The site on the chromophore lyase CpcS/CpeS from Synechococcus elongatus poses a problem of mixed chemistry. Its strands expose leucine, isoleucine and phenylalanine beside serine, glutamine and histidine, with loops along the edge. A binder has to cover the nonpolar side chains while accommodating the polar groups among them. The structures here are computed models, so every effect on binding is a prediction and none is a measurement.

Target sequence: MGDSKGRVASAAVSLAEFLESCAGKWFSQRTSYRLGATQDWHQSDQTTLFVDFLAADAPELQALIAEQGLAIAALQSRWEATPQQPASTSLLVFLAEGDRLVHQRGDRCWQGRYQFEGDHRGLTLTTEQPDGQVEERFWFAHPNLRLRTSLIRDRTGLSRSSFYSEIRLGVKPPEPPAEV

Starting binder, a 73-residue minibinder: SPLELTDEQFDQIVDTHEESQKKGDSDDEFLEKVFKVLPDASDAQKERIRELFKANNGNFHPLMYDIVQVLKQ

A model of the two together, with the target as the first chain:
């Protein structure tokens, strides 16, 4: 008996393979909406995003593995500044036990969880951050076109949502950077 | 039947957009260059892409998404 869901999507991939597909240099456009505001508003901005894939045995992860448990992989991201936001970096570490996620930015570290659907190539991240719970969903409409949604829920129930469209700049492979 | 953008075609459209921005091409001039990258797209698919690009005020990000989706139809 076949699956009634009609699994006609592309072949299933592993989480690590999905994360490897995230690596690259991306032209990213974000459109944000603030829910519950007294007036309608939204804003859009664009930036260049650099994503590096770190395998489970990467030296950068060894201290975290000692404290947090085994990693599957990590993504190190760097956003260039926009008029709306300064440049930033982050590290997302995907742990094997409990589908746990560690989000590190500077000296701060937040805990979360991930849910990966390999047969639909979709990734959902849920983190608890100082300004509320953040849920992000990632998927690829094309290997070079990544889509992301982000929803923020704070203690008052106010939600902020963002939509990202990320176009790979694949003319040349990114030169391996020496940065952290 | 359904078409898939190749990595080469995708990259060529991105390059075309960068060159058109530098040259100051009109939206119509830019789209004609995009359609040259997509020789196997039907006239109906090209017309649909044109309609969506105009509806989105010439925004490149929705264009790439719409090309991907329209070619699958």
């Amino acid at each position: 008996m076949g699956d009634s869901k009609g699994r006609v999507a592309s072949a299933a991939v592993s989480l690590a393979e999905f994360l490897e597909s995230c690596a690259g240099k991306w032209f990213s456009q974000r459109t944000s909406y603030r829910l519950g505001a007294t007036q309608d508003w939204h804003q859009s901005d664009q930036t260049t995003l650099f994503v590096d894939f770190l395998a489970a045995d990467a030296p950068e992860l060894q201290a975290l593995i000692a404290e947090q448990g085994l990693a599957i992989a990590a993504l190190q991201s760097r956003w260039e500044a926009t008029p709306q936001q300064p440049a930033s970096t982050s590290l997302l570490v995907f742990l094997a036990e409990g589908d746990r996620l560690v989000h590190q930015r500077g000296d701060r570290c937040w805990q979360g969880r991930y849910q990966f659907e390999g047969d639909h190539r979709g990734l959902t991240l849920t983190t608890e951050q100082p300004d509320g719970q953040v849920e992000e969903r990632f998927w690829f409409a094309h290997p070079n076109l990544r889509l992301r949604t982000s929803l923020i829920r704070d203690r008052t129930g106010l939600s902020r949502s963002s939509f990202y469209s990320e176009i790979r700049l694949g003319v040349k492979p990114p030169e391996p950077p020496a940065e952290v | 039947s359904p078409l898939e953008l190749t990595d080469e075609q995708f990259d060529q459209i991105v390059d075309t957009h960068e060159e058109s921005q530098k040259k100051g091409d009109s939206d119509d001039e830019f789209l004609e260059k995009v359609f040259k990258v997509l020789p196997d797209a039907s006239d109906a698919q090209k017309e649909r892409i044109r309609e969506l690009f105009k509806a989105n005020n010439g925004n490149f990000h929705p264009l790439m998404y719409d090309i991907v989706q329209v070619l699958k139809q």

At the start, binder F10 in helix 1 rests against target H142, N144, L145 and I167, while binder L5 and D7 hydrogen-bond to target H142 and N144, respectively. Helix 4 supplies the other contacts through F60, H61, M64, Y65 and V68. Each design is compared with the template, the best sequence up to that point.

## Design 1: position 64

With M64->L in helix 4, the binder is predicted to bind much more weakly. Binder M64 lies against target I167, but the leucine version yields no reliable model of the complex, so its contacts cannot be read. Leucine is similarly hydrophobic, yet branched and shorter in reach, and the fit may depend on methionine's slender, flexible chain. The starting sequence remains the template.

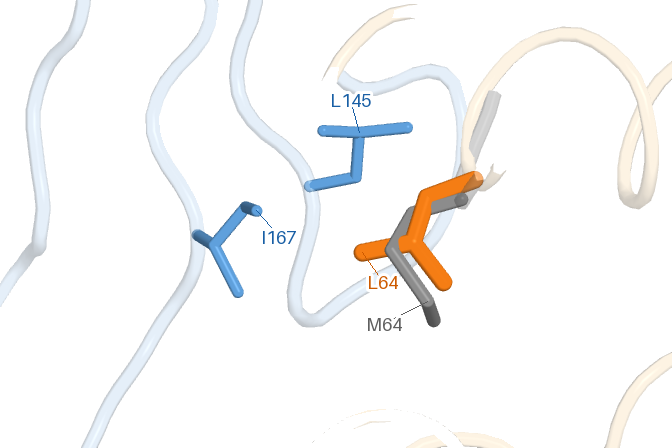
M64->L is shown with target L145 and I167, with the old side chain in gray, the new one in orange and target residues in blue. Each close-up shows one of several predicted models, with close polar atoms joined by dashes; the discussion ignores those that don't recur across predictions.

## Design 2: position 7

The substitution D7->N in helix 1 makes predicted binding stronger. Binder D7 hydrogen-bonds to target N144, whereas the asparagine only grazes H142, P143 and N144. Binder D11, one helical turn along, now makes the bond to N144. Removing one of two nearby negative charges may let the other settle into a better position against this loop. N7 enters the template.

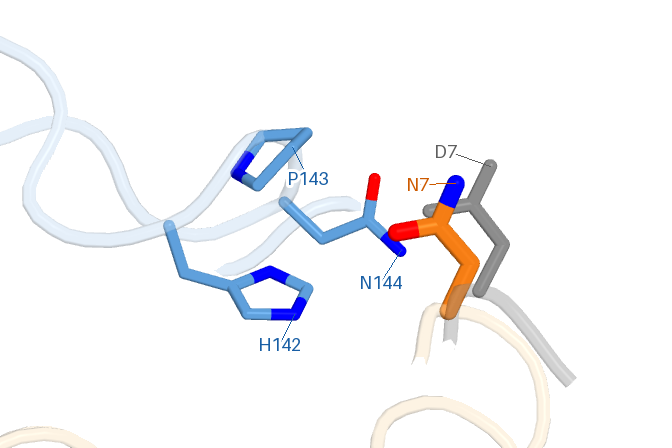
D7->N is shown beside target H142, P143 and N144.

## Design 3: position 61

H61->F, in helix 4, underperforms the template in silico. Binder H61 sits against target F27, Q29, S165 and I167, and hydrogen-bonds to both the backbone and the side chain of S165. Phenylalanine keeps the packing and extends it to S28 and Q46, but its ring has no nitrogen to make those bonds. The broader contact apparently does not repay the cost of covering polar groups without a partner. H61 stays.

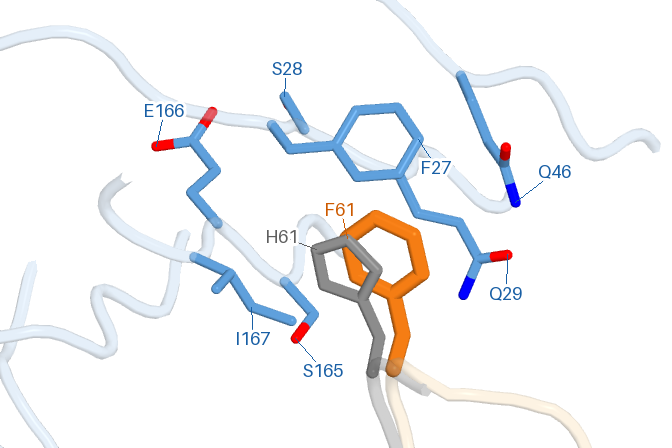
H61->F is shown among target F27, S28, Q29, Q46, S165, E166 and I167.

## Design 4: position 61

Predicted binding is much weaker with H61->M. Methionine reaches the same target residues, F27, Q29, S165 and I167, without histidine's hydrogen bonds to S165. It also gives up the flat, rigid ring, which may explain why the loss is greater than with phenylalanine. The template is unchanged.

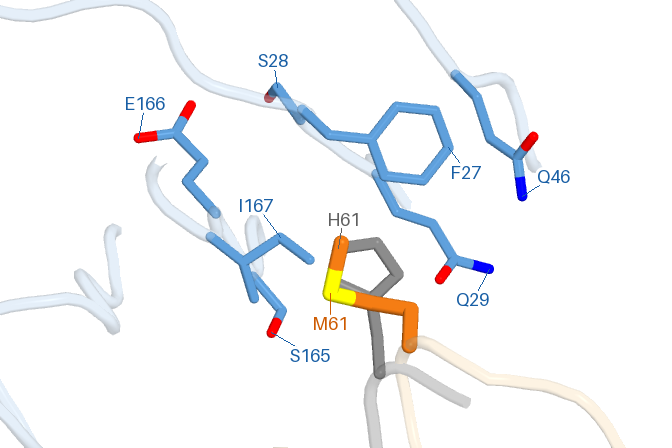
H61->M is drawn with target F27, S28, Q29, Q46, S165, E166 and I167.

## Design 5: position 61

The design carrying H61->E is far less likely to bind, by the model. No dependable bound arrangement emerges to compare with histidine's packing and bonds to target S165. Glutamate is polar, but in its usual charged form it cannot donate a hydrogen bond, and it would bring a negative charge close to target F27 and I167. Polarity alone seems insufficient here, and the substitution is dropped.

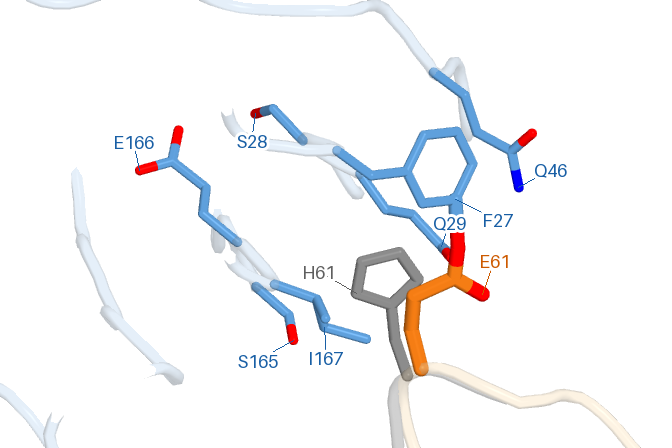
H61->E appears alongside target F27, S28, Q29, Q46, S165, E166 and I167.

## Design 6: positions 2 and 59

Together, P2->G and N59->D give a binder that is predicted to bind more tightly. Position 2, in the N-terminal loop, has no persistent contact with the target as either residue. Position 59, in the loop before helix 4, only brushes target Q29 before and after, so the contacts do not explain the gain. Glycine loosens the terminus, and aspartate could stabilize the start of the helix, but neither substitution can be credited separately. Both join N7 in the template.

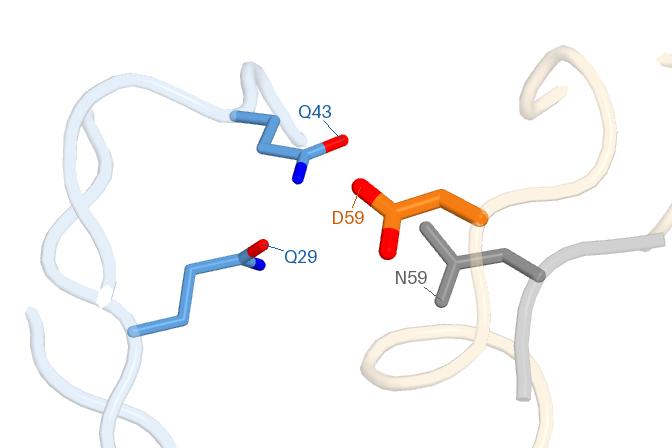
N59->D is shown with target Q29 and Q43.

## Design 7: position 68

V68->L, farther along helix 4, weakens predicted binding. Binder V68 lies against target H142, and the longer leucine touches A141 as well. The added contact brings no benefit, perhaps because valine already fills the available room and a larger side chain shifts the helix. V68 is retained.

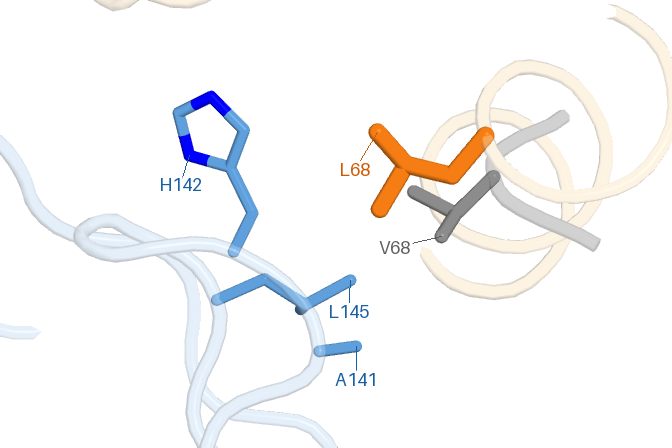
V68->L is shown next to target A141, H142 and L145.

## Design 8: positions 5 and 59

The pair L5->M and D59->T underperforms by a wide margin in silico. In the N-terminal loop, methionine preserves both leucine's packing on target H142 and its backbone hydrogen bond to that residue. Threonine, like aspartate, makes only glancing contact with target Q29, and binder V68 gains contact with target A141. These small differences do not account for so large a loss. The missing charge at 59 or the added flexibility at 5 could contribute, but their effects cannot be separated. Neither substitution is kept.

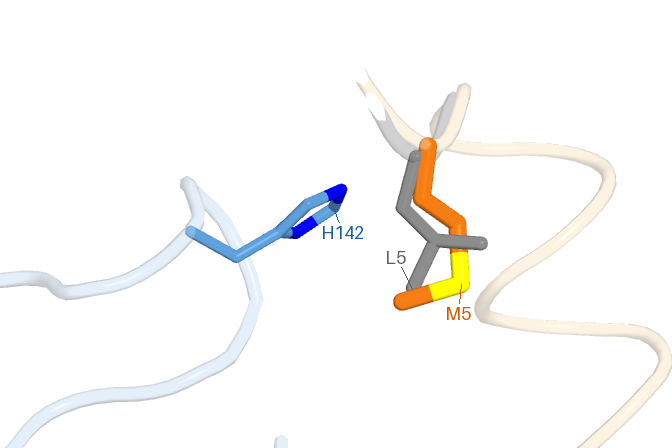
L5->M is shown at target H142, with the old binder superimposed on the new pose.

## Design 9: position 62

With P62->A, near the start of helix 4, the binder is more likely to bind, by the model. Binder P62 skims target Q29, and alanine has no lasting contact of its own. The changes appear elsewhere: binder H61 gains a hydrogen bond to the backbone of target F27, keeps its bond to the S165 backbone and loses the one to the S165 side chain. Binder D11 also comes to rest against target V171.

Proline restricts the backbone around it, so replacing it may allow the neighboring histidine to seat better between the target strands. A62 is carried forward, and in this template binder D59 also hydrogen-bonds to target Q29.

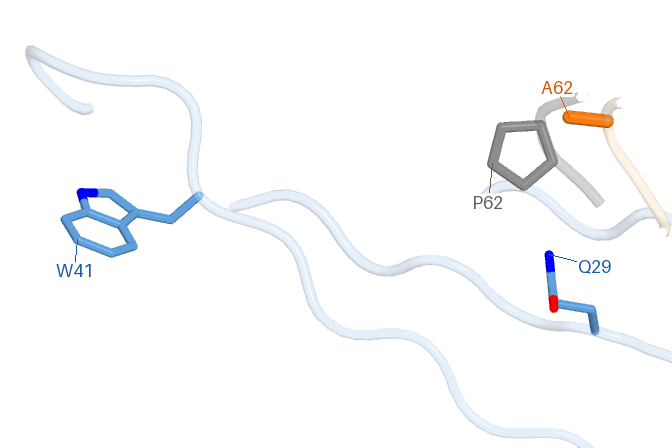
P62->A is drawn with target Q29 and W41.

## Design 10: position 61

H61->Y is predicted to bind much more weakly than the template. Tyrosine keeps the contacts with target F27, Q29, S165 and I167, but makes neither of histidine's bonds to the F27 and S165 backbones. Although it is both aromatic and polar, its hydroxyl lies at the far end of a larger ring, probably out of position for those partners. Histidine remains in place.

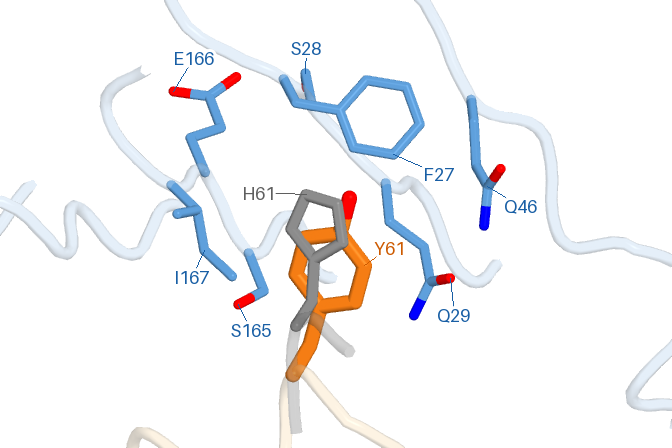
H61->Y is shown among target F27, S28, Q29, Q46, S165, E166 and I167.

## Design 11: positions 7 and 59

Combining N7->T with D59->L makes predicted binding much weaker. Threonine sits more closely against target H142 and P143 than asparagine does, while leucine loses aspartate's hydrogen bond to target Q29 and hardly meets that residue. A nonpolar side chain beside glutamine is a plausible cost, as is a beta-branched residue in helix 1. The loss cannot be assigned to either alone, and the template keeps N7 and D59.

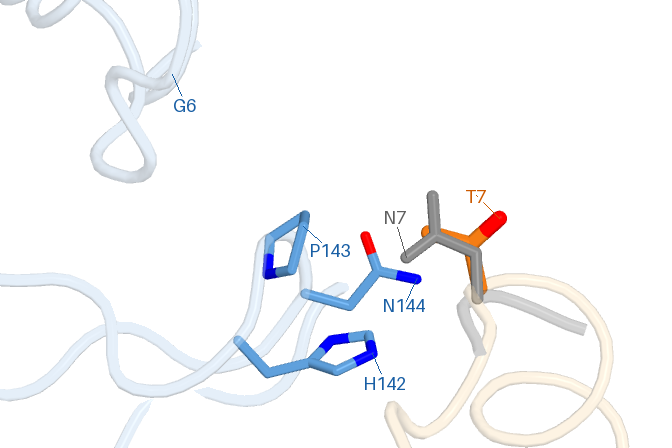
N7->T is shown with target G6, H142, P143 and N144.

## Design 12: position 59

On its own, D59->Q underperforms in silico. Glutamine still hydrogen-bonds to target Q29, so the presence of that bond is not enough to match aspartate. Its negative charge or shorter side chain may suit the loop leading into helix 4. That reading is consistent with the paired designs containing asparagine, threonine or leucine here, although they do not isolate the position. D59 stays.

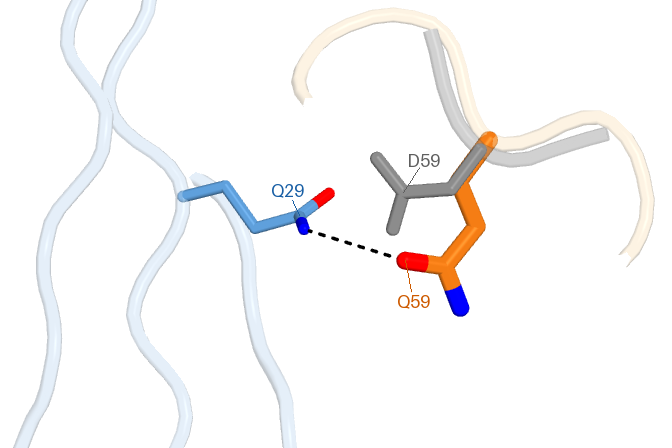
D59->Q is shown beside target Q29.

## Design 13: position 61

H61->M, now in the template containing G2, D59 and A62, is far less likely to bind, by the model. Methionine covers target F27, Q29, S165 and I167 and adds E166, but the bonds to the F27 and S165 backbones disappear. Binder D11 also loses contact with target V171. The agreement with design 4 suggests that the preference for histidine holds in both sequence backgrounds. The substitution is not adopted.

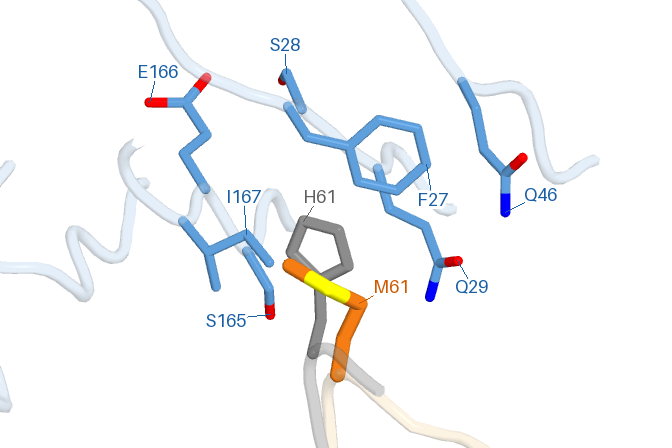
H61->M appears with target F27, S28, Q29, Q46, S165, E166 and I167.

## Design 14: position 14

Predicted binding is weaker with V14->I in helix 1. Binder V14 just reaches target I167 and L169, while isoleucine packs against both. Binder N7 also gains a hydrogen bond to target N144, and binder V68 a contact with target A141. These additions do not explain a loss, though the extra methyl group may crowd the interface and alter how the helices sit. The template retains V14.

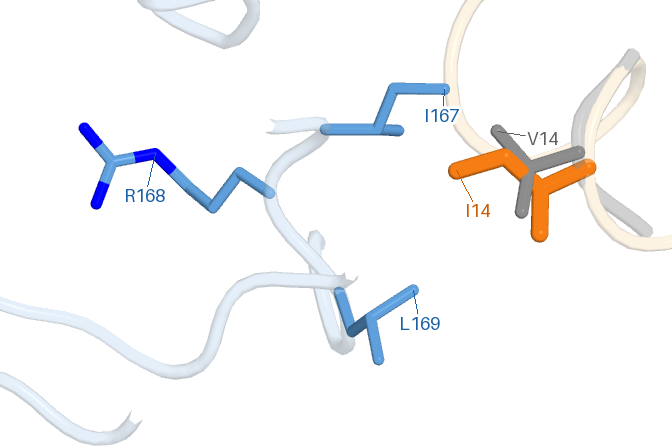
V14->I is shown near target I167, R168 and L169.

## Design 15: position 14

The binder with V14->F is predicted to bind much more weakly. Phenylalanine turns valine's light touch on target I167 and L169 into close packing, and binder V68 picks up target A141. However, binder M64 loses its contact with I167, as though the ring displaces it. The loss grows from isoleucine to phenylalanine, which suggests limited room at this position. V14 is kept.

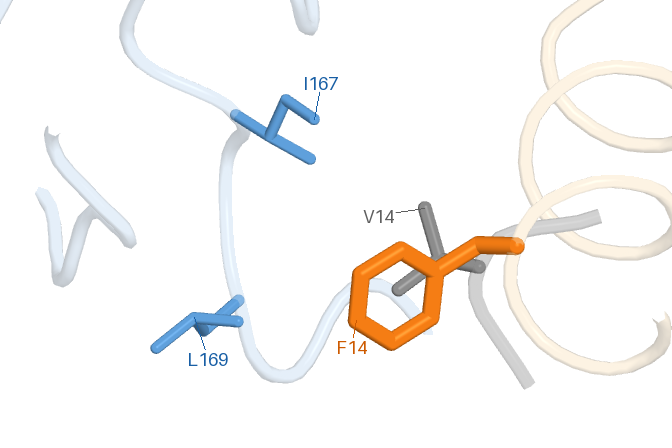
V14->F is drawn against target I167 and L169.

## What the site favors

The best sequence overall is design 9, which carries P2->G, D7->N, N59->D and P62->A. It is predicted to bind much more tightly than the starting binder, and its interface is modeled with confidence.

Final sequence: SGLELTNEQFDQIVDTHEESQKKGDSDDEFLEKVFKVLPDASDAQKERIRELFKANNGDFHALMYDIVQVLKQ

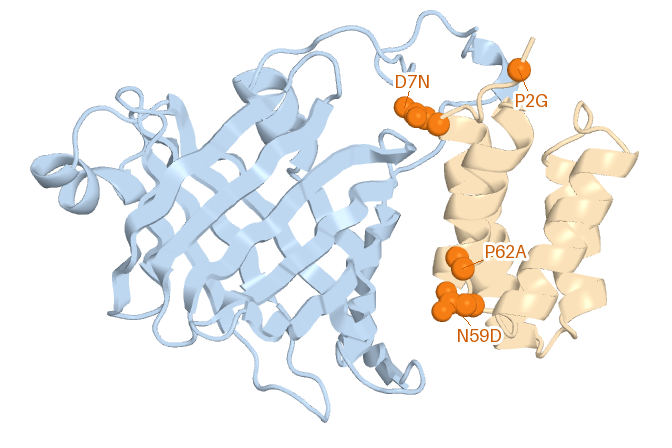
The whole final complex is shown with the target in pale blue, the binder in pale orange and the side chains that differ from the start as orange spheres.

The predictions favor a hydrophobic cover for the target strands. Binder F10, F60 and M64 gather around target I167, binder Y65 covers target A141, L145 and L147, and binder L5, F10 and V68 meet target H142, with L5 also bonding through its backbone. F10, F60 and Y65 are never varied, so their role rests on modeled contacts alone. Within this cover, the models prefer flexible methionine to leucine at 64, and compact valine to larger side chains at 14 and 68.

The clearest polar preference is histidine at binder position 61, a small ring that packs while hydrogen-bonding to the backbones of target F27 and S165. Alanine is favored over proline next to it at 62. At the edges, the predictions favor asparagine at 7, with D11 bonding to target N144, and aspartate at 59 facing target Q29. They argue against trading the histidine's hydrogen bonds for more nonpolar surface, placing an acid at 61, or enlarging the valines simply to add contact.